Scientist: The target is a DUF1415 domain-containing protein from sulfur-oxidizing symbionts: MTATEKQVVASIERWIREVVVALNLCPFAEPVVSAGRIFYAVSDAVDEEGIYMDLLQALDRFQQQDETSAATGFLILSEGLADYGRYNDFLELVDRLLEESGLKGVVQIAGFHPRYLFEECDESDPSNYTNRSPYPMFHLIREDDLESAVASYPDPASIPERNIKLLREMGLEEVKWRLERCCQV

The starting design is a 65-residue minibinder: MKQRNRIKRQLETLKEKLKRRGEWTDEVQKKYDEASEEVLKSKHFDIFFYYKLYYQILDAVKKLQ

Structure prediction before any mutation:
């Protein structure tokens, strides 16, 4: 991994600790983070064809590992899809990629982007920050882990409403500042 | 619509999985239909919104009659 790629990964690792875990946005995250069981890949592709190929390669590498070494994974885009509209359009291609790779129902992919905007939400809504990250990226989630996490968590139905309420109570300036700090690695 | 469509596809994948496993009962169908209606009404589609719907459907699986 190059020095630039290490810096990109360090930014995401800081975001996981200081936003995701610290605010408890994903209650399943801390054990995985503490054990170092996260797969990271970085794409410096600037066009969508290159990003698509890098995502296929990342998925192949992720699937060569089991959950004890790589419980979850990320493909982080250091250069491409800086425009959220194009990133959001690309997420539609991701579902086709999963089907063509034989991974439909095996891997789930969640999207994260610095300018993530939930449909019909205002740009200034702090609740967008559940999915705002230092770089555009794809979260690679094992379906079996999803089943296990849901079955073992006492109140999974409350997570999305709890996150929205927390972020709105913190307010835009606080959540924005927390994210901006993660970009200073 | 793109984010909503992705959730719809994730739910269809779950439906296919449960049917393959022989777990698609009338109660599961009912919870799936309720989840589908919630997708139509919602504006905030993150992975935890999907987990919420997933849990409601799986709870009906555990209550097999």

Where do they meet?

Colleague: The binder's first helix runs along target residues including N88, D95 and Q108. Its third helix faces the target's L146, V150 and P160, and the loop before that helix lies by the target's F118. All the structures and binding effects here come from computation, not measurement. Each mutant is built on the running best and compared with it.

Scientist: In which direction does D46N push predicted binding?

Colleague: Upward. This loop residue still rests against the target's F118, but asparagine adds hydrogen bonds to the target's T130 and N131. A neutral amide can donate as well as accept, which probably suits this spot better than a carboxylate. D46N enters the running best.

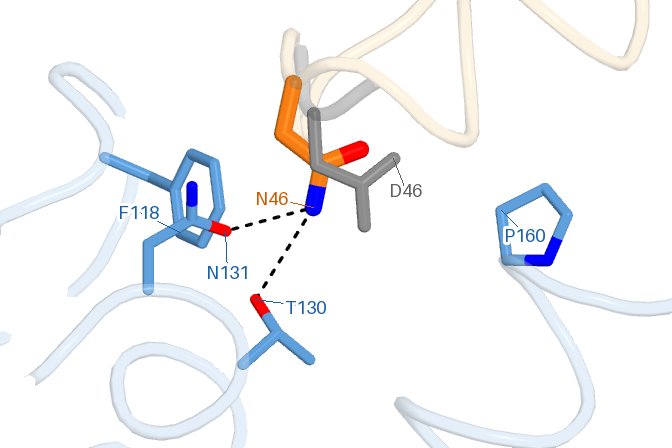
D46N near the target's F118, T130 and N131, with the old side chain gray, the new one orange and target residues blue. Throughout, dashed lines are the polar contacts of just the one model drawn; the discussion ignores those that don't recur across predictions.

Scientist: With R4M, is the binder expected to become less sticky?

Colleague: Yes, less sticky. R4, in the first helix, forms a salt bridge with the target's E120. Methionine has only a backbone hydrogen bond to the target's E119, so the lost charge pairing is the likely cost. R4 stays.

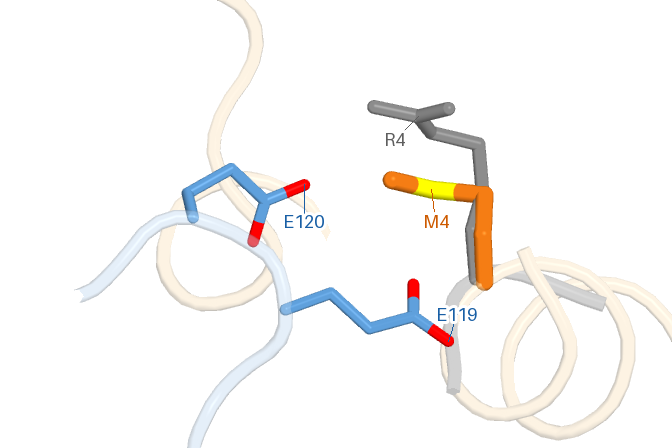
R4M beside the target's E119 and E120.

Scientist: Judge N46Y+F48E+Y54F+L58F: does predicted binding drop?

Colleague: Yes, steeply, and no reliable bound arrangement emerges. N46Y removes the amide that bonds to the target's T130 and N131. In the third helix, F48E puts a charge where a ring met the target's nonpolar L25, I159 and P160, while the other edits alter residues lying against its E147. The lost amide and the new charge are plausible causes, but no edit can be singled out. None is kept.

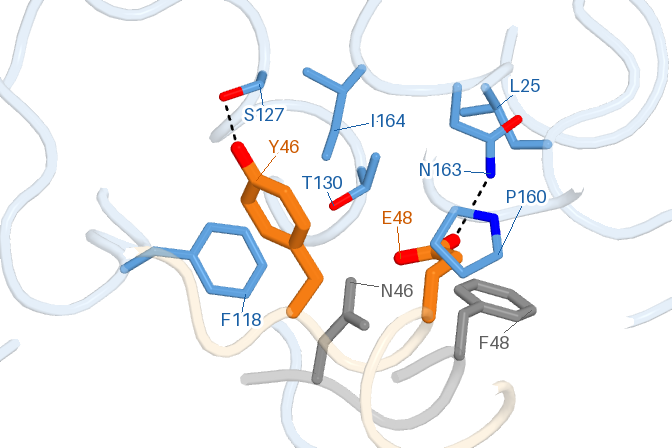
F48E and N46Y, with the target's L25, F118, T130 and P160.

Scientist: Any predicted binding penalty from Q3E?

Colleague: Yes, a large one. From the first helix, Q3 hydrogen-bonds to the target's Y84 and the backbone of L117 and E119, and nestles against F118. Glutamate trades that network for a hydrogen bond to the target's Y116. It has nearly the same shape but cannot donate to backbone carbonyls, which may explain the loss. Q3 stays.

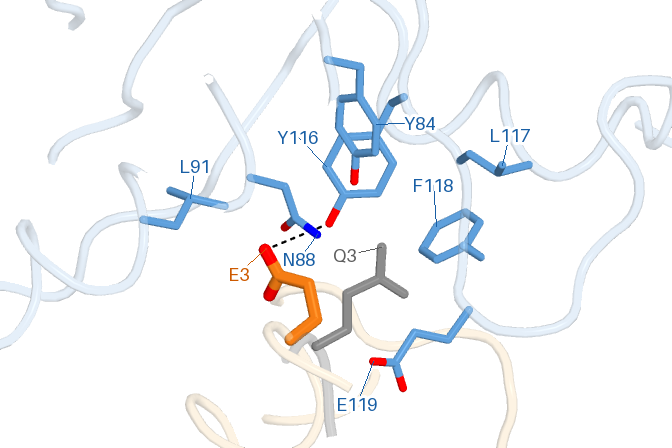
Q3E among the target's Y84, Y116, L117, F118 and E119.

Scientist: True or false: Q10K+I47M would cost the binder some predicted binding.

Colleague: False; it gains. In the first helix, Q10 hydrogen-bonded to the target's Q108, whereas lysine only grazes Q108 and I109. In the third, I47 touched the target's A110, and the longer, flexible methionine also reaches Q108 and I141. Fuller packing could account for the gain, though the edits aren't separated. Both are carried forward.

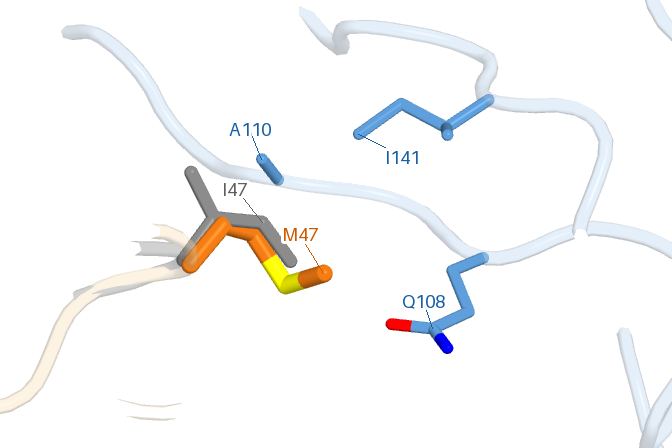
I47M against the target's Q108, A110 and I141.

Scientist: Which way does M1R move predicted binding?

Colleague: Downward. At the binder's tip, methionine leans on the target's E119. Arginine makes a backbone hydrogen bond there but no salt bridge, and the binder's K17 loses its bond to the target's G105 backbone. A positive charge near an acid apparently isn't enough. M1 stays.

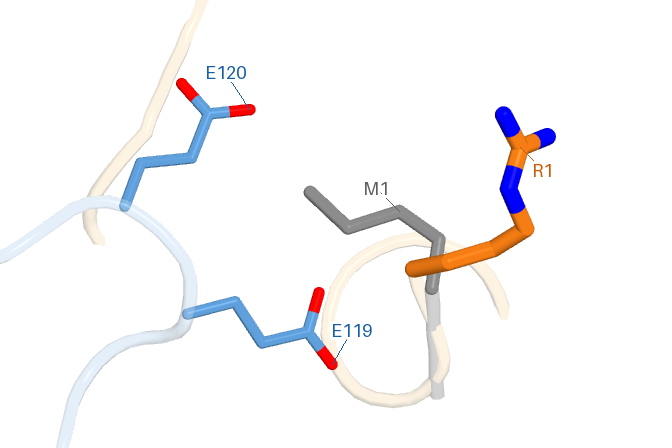
M1R near the target's E119 and E120.

Scientist: Does Q3R make the binder less sticky in the predictions?

Colleague: Yes, far less, with no dependable placement on the target. Arginine can donate hydrogen bonds, but it is probably too long for glutamine's niche by the target's Y84, L117 and E119. Together with Q3E, this suggests the position needs a neutral amide of the right reach. The running best is unchanged.

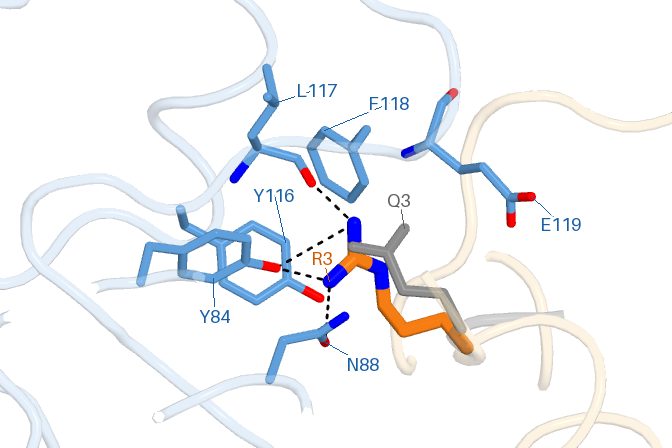
Q3R with the target's Y84, L117, F118 and E119.

Scientist: Judge R6L: does computed binding fall?

Colleague: Yes, sharply. R6, in the first helix, lies against the target's L91, pairs with D95 and hydrogen-bonds to the I109 backbone. Leucine retains only the L91 contact, and the binder's R9 also loses a salt bridge to the target's E92. The binder's K10 picks up the I109 backbone, but that seems a poor substitute for arginine's charged tip. R6 stays.

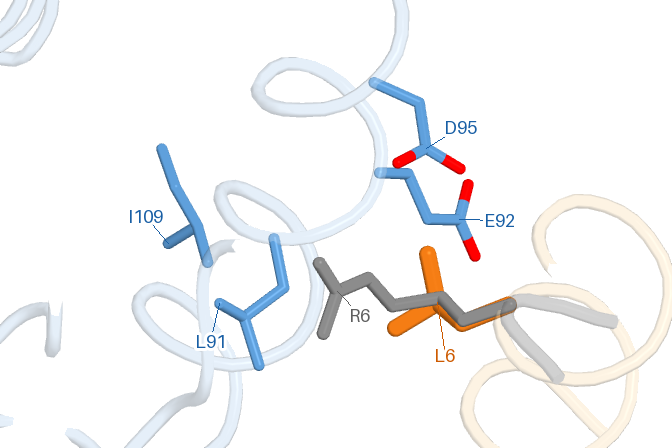
R6L by the target's L91, E92, D95 and I109.

Scientist: Is a binding penalty expected from K17R?

Colleague: None; it's a bonus. Farther along the first helix, lysine bonded to the target's G105 backbone and paired with E143. Arginine keeps that backbone bond, settles against G105 and pairs with D144 and E147 instead. Its broad guanidinium group probably spans this acidic patch better. The binder's Y54 and L58 also gain contact with the target's L146 and E147, respectively. K17R is carried forward.

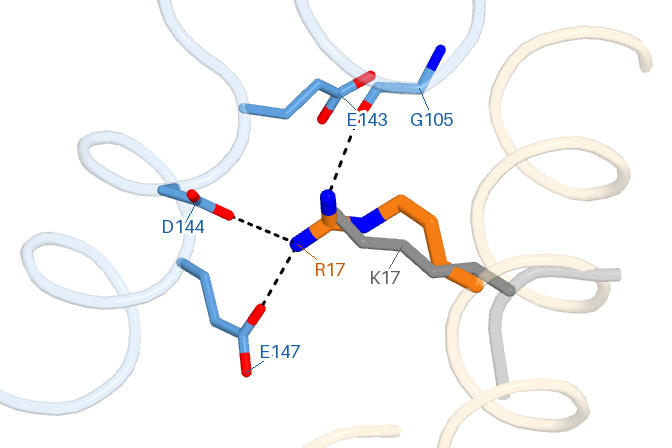
K17R with the target's G105, E143, D144 and E147.

Scientist: True or false: S42T would cost some modelled binding.

Colleague: True, and a great deal. Neither side chain at this loop position touches the target consistently, so direct contacts don't explain it. However, the binder's N46 loses its hydrogen bonds to the target's T130 and N131, and K10 loses its bond to the target's Q108. Threonine's extra methyl may disturb the loop's shape. S42 stays.

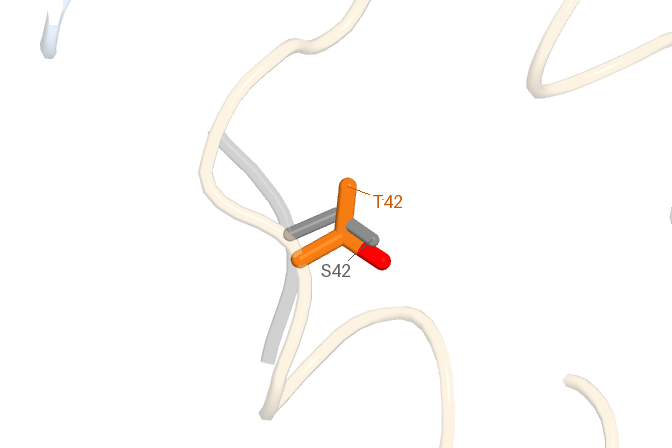
S42T, with no target residue close enough to be drawn.

Scientist: In which direction does Q56Y push predicted binding?

Colleague: Far downward. Q56, in the third helix, has no lasting target contact, and tyrosine merely brushes the target's A157. Other contacts shift: some appear, but the binder's H44 comes away from the target's F118 and C121, and K10 loses its bond to Q108. The ring may alter how the binder sits, though the contacts don't clearly account for so large a drop. Q56 stays.

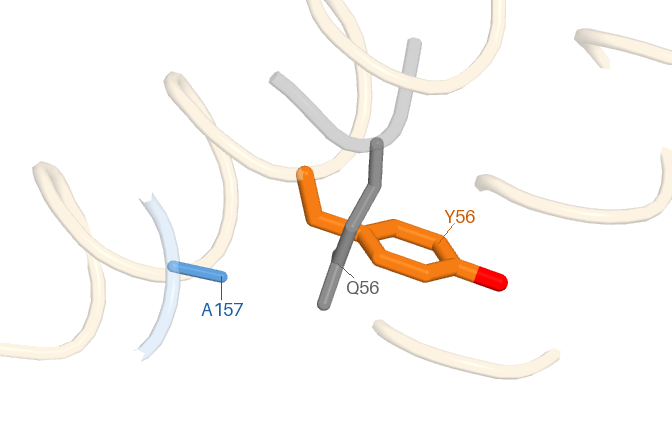
Q56Y near the target's A157.

Scientist: With K2I+M47F+F48A+L58Y, is the binder predicted to be less sticky?

Colleague: No, stickier. At the start of the first helix, isoleucine gives up lysine's salt bridge to the target's D89 and fits against N88, D89 and E92. In the third helix, F47 contacts the target's Q108, I141 and L146, where methionine met A110 and F112. Y58 keeps leucine's contacts with the target's E147 and V150, and its hydroxyl adds a hydrogen bond to E147.

Alanine at 48 abandons the ring's packing on the target's L25, C26 and I159 and hardly reaches P160, so that ring is dispensable in this combination. This mutant alone can't apportion the credit. All four edits enter the running best.

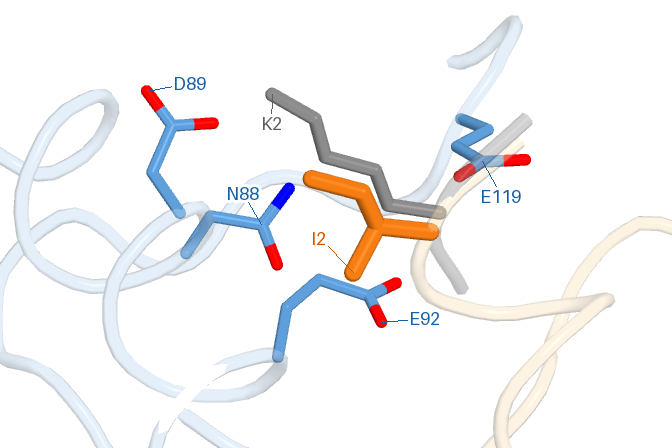
K2I against the target's N88, D89, E92 and E119.

Scientist: Judge the reversal I2K: does predicted binding drop?

Colleague: Yes, it drops. Lysine regains the salt bridge to the target's D89 but loses packing on N88 and D89. The binder's R6 also swaps the target's D95 and I109 for N88 and E92. This isolates a benefit from isoleucine, perhaps because it seats the helix so that R6 keeps its partners. I2 stays.

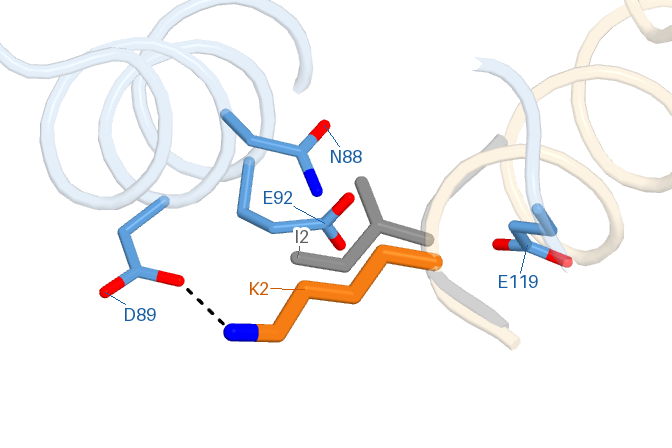
I2K beside the target's N88, D89, E92 and E119.

Scientist: Any computed penalty from H44M?

Colleague: Yes, a penalty. In the loop, H44 tucks against the target's F118, C121, S127 and I164 and hydrogen-bonds to S127. Methionine touches the same residues but loses the hydrogen bond, and the binder's F47 parts from the target's Q108. Filling the space seems insufficient, and H44 stays.

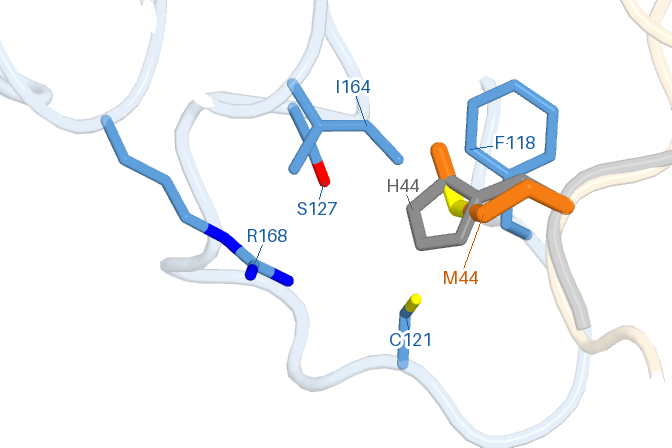
H44M among the target's F118, C121, S127 and I164.

Scientist: True or false: H44Q would cost some predicted binding.

Colleague: True, binding is lost. Glutamine keeps the hydrogen bond to the target's S127 and contact with F118 and I164, but no longer packs against C121 or S127. The binder's K10 and F47 also let go of the target's Q108. Histidine's polar ring likely suits the site because it supplies both fit and hydrogen bonding. It stays.

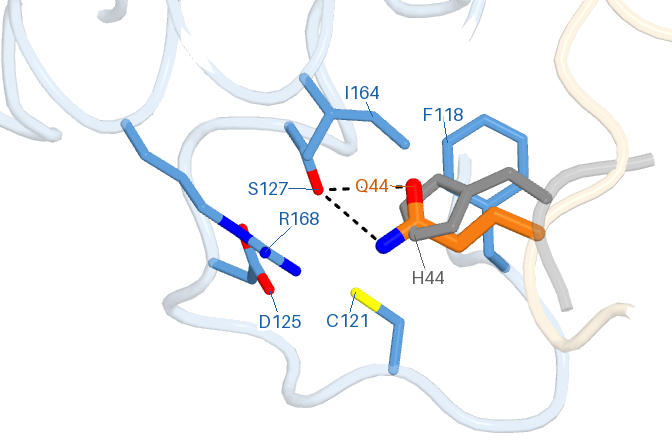
H44Q among the target's F118, C121, S127 and I164.

Scientist: Where does R9L push predicted binding?

Colleague: Nowhere much; it stays about level. R9, in the first helix, forms salt bridges with the target's E92 and D95, while leucine simply rests against D95. Those bridges may add little net benefit, as often happens when water competes for charges. With no gain, the running best keeps R9.

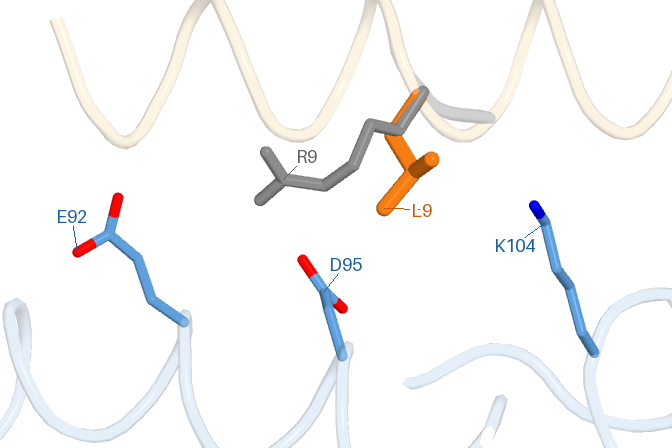
R9L near the target's E92, D95 and K104.

Scientist: With R17M+K43N, is the binder expected to become less sticky?

Colleague: Yes, much less, and its position on the target becomes uncertain. Methionine cannot make R17's salt bridges to the target's D144 and E147, whereas K43, in the loop, only skims the target's F118, E119 and E120. That makes R17M the likelier cause, but the edits aren't tested apart, and indirect loop effects are possible. Neither is kept.

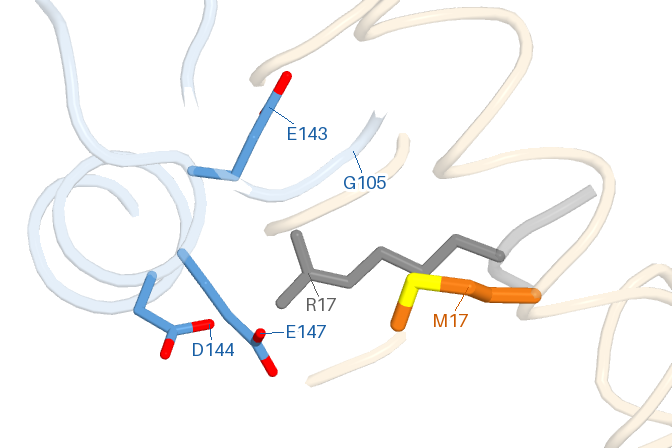
R17M laid onto the earlier design's pose, with the target's G105, E143, D144 and E147.

Scientist: Which design is best overall?

Colleague: The one carrying K2I+Q10K+K17R+D46N+I47F+F48A+L58Y relative to the start. It is predicted to bind far better than the starting design, with a confidently modelled interface.

Its sequence is: MIQRNRIKRKLETLKERLKRRGEWTDEVQKKYDEASEEVLKSKHFNFAFYYKLYYQIYDAVKKLQ

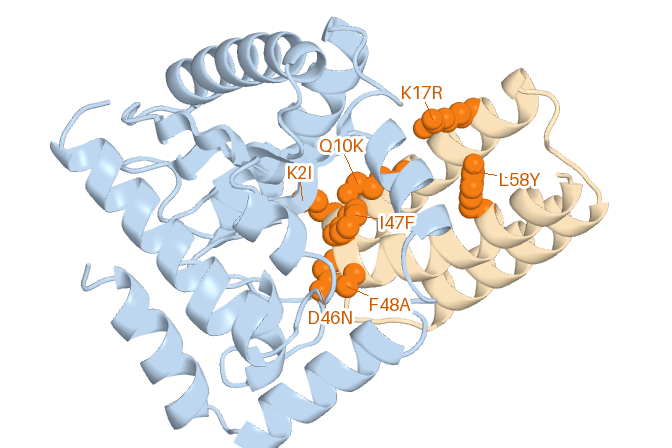
The final complex, with the target pale blue, the binder pale orange and side chains that differ from the start as orange spheres.

Scientist: So what does this target want from a binder?

Colleague: Along the first helix, the predictions favor glutamine at 3 for the target's Y84 and nearby backbone, arginine at 6 for its D95 and I109, and arginine at 17 for its D144 and E147. Isoleucine is preferred to lysine at 2, while 9 tolerates leucine. In the loop, they favor histidine at 44 and asparagine at 46, combining packing on the target's F118 with hydrogen bonds to S127, T130 and N131.

The third helix offers aromatic side chains at 47, 50, 51, 54, 55 and 58 to the surface around the target's Q108, L146, V150 and P156. None of those is tested alone, nor are K10 and A48, so support for them is less direct.

The predictions argue against either charged replacement at 3, stripping the charge from 4 or 6, and adding arginine at 1. They also warn against threonine at 42 and tyrosine at 56, where extra bulk appears to unsettle contacts elsewhere even though the original side chains have no steady hold on the target.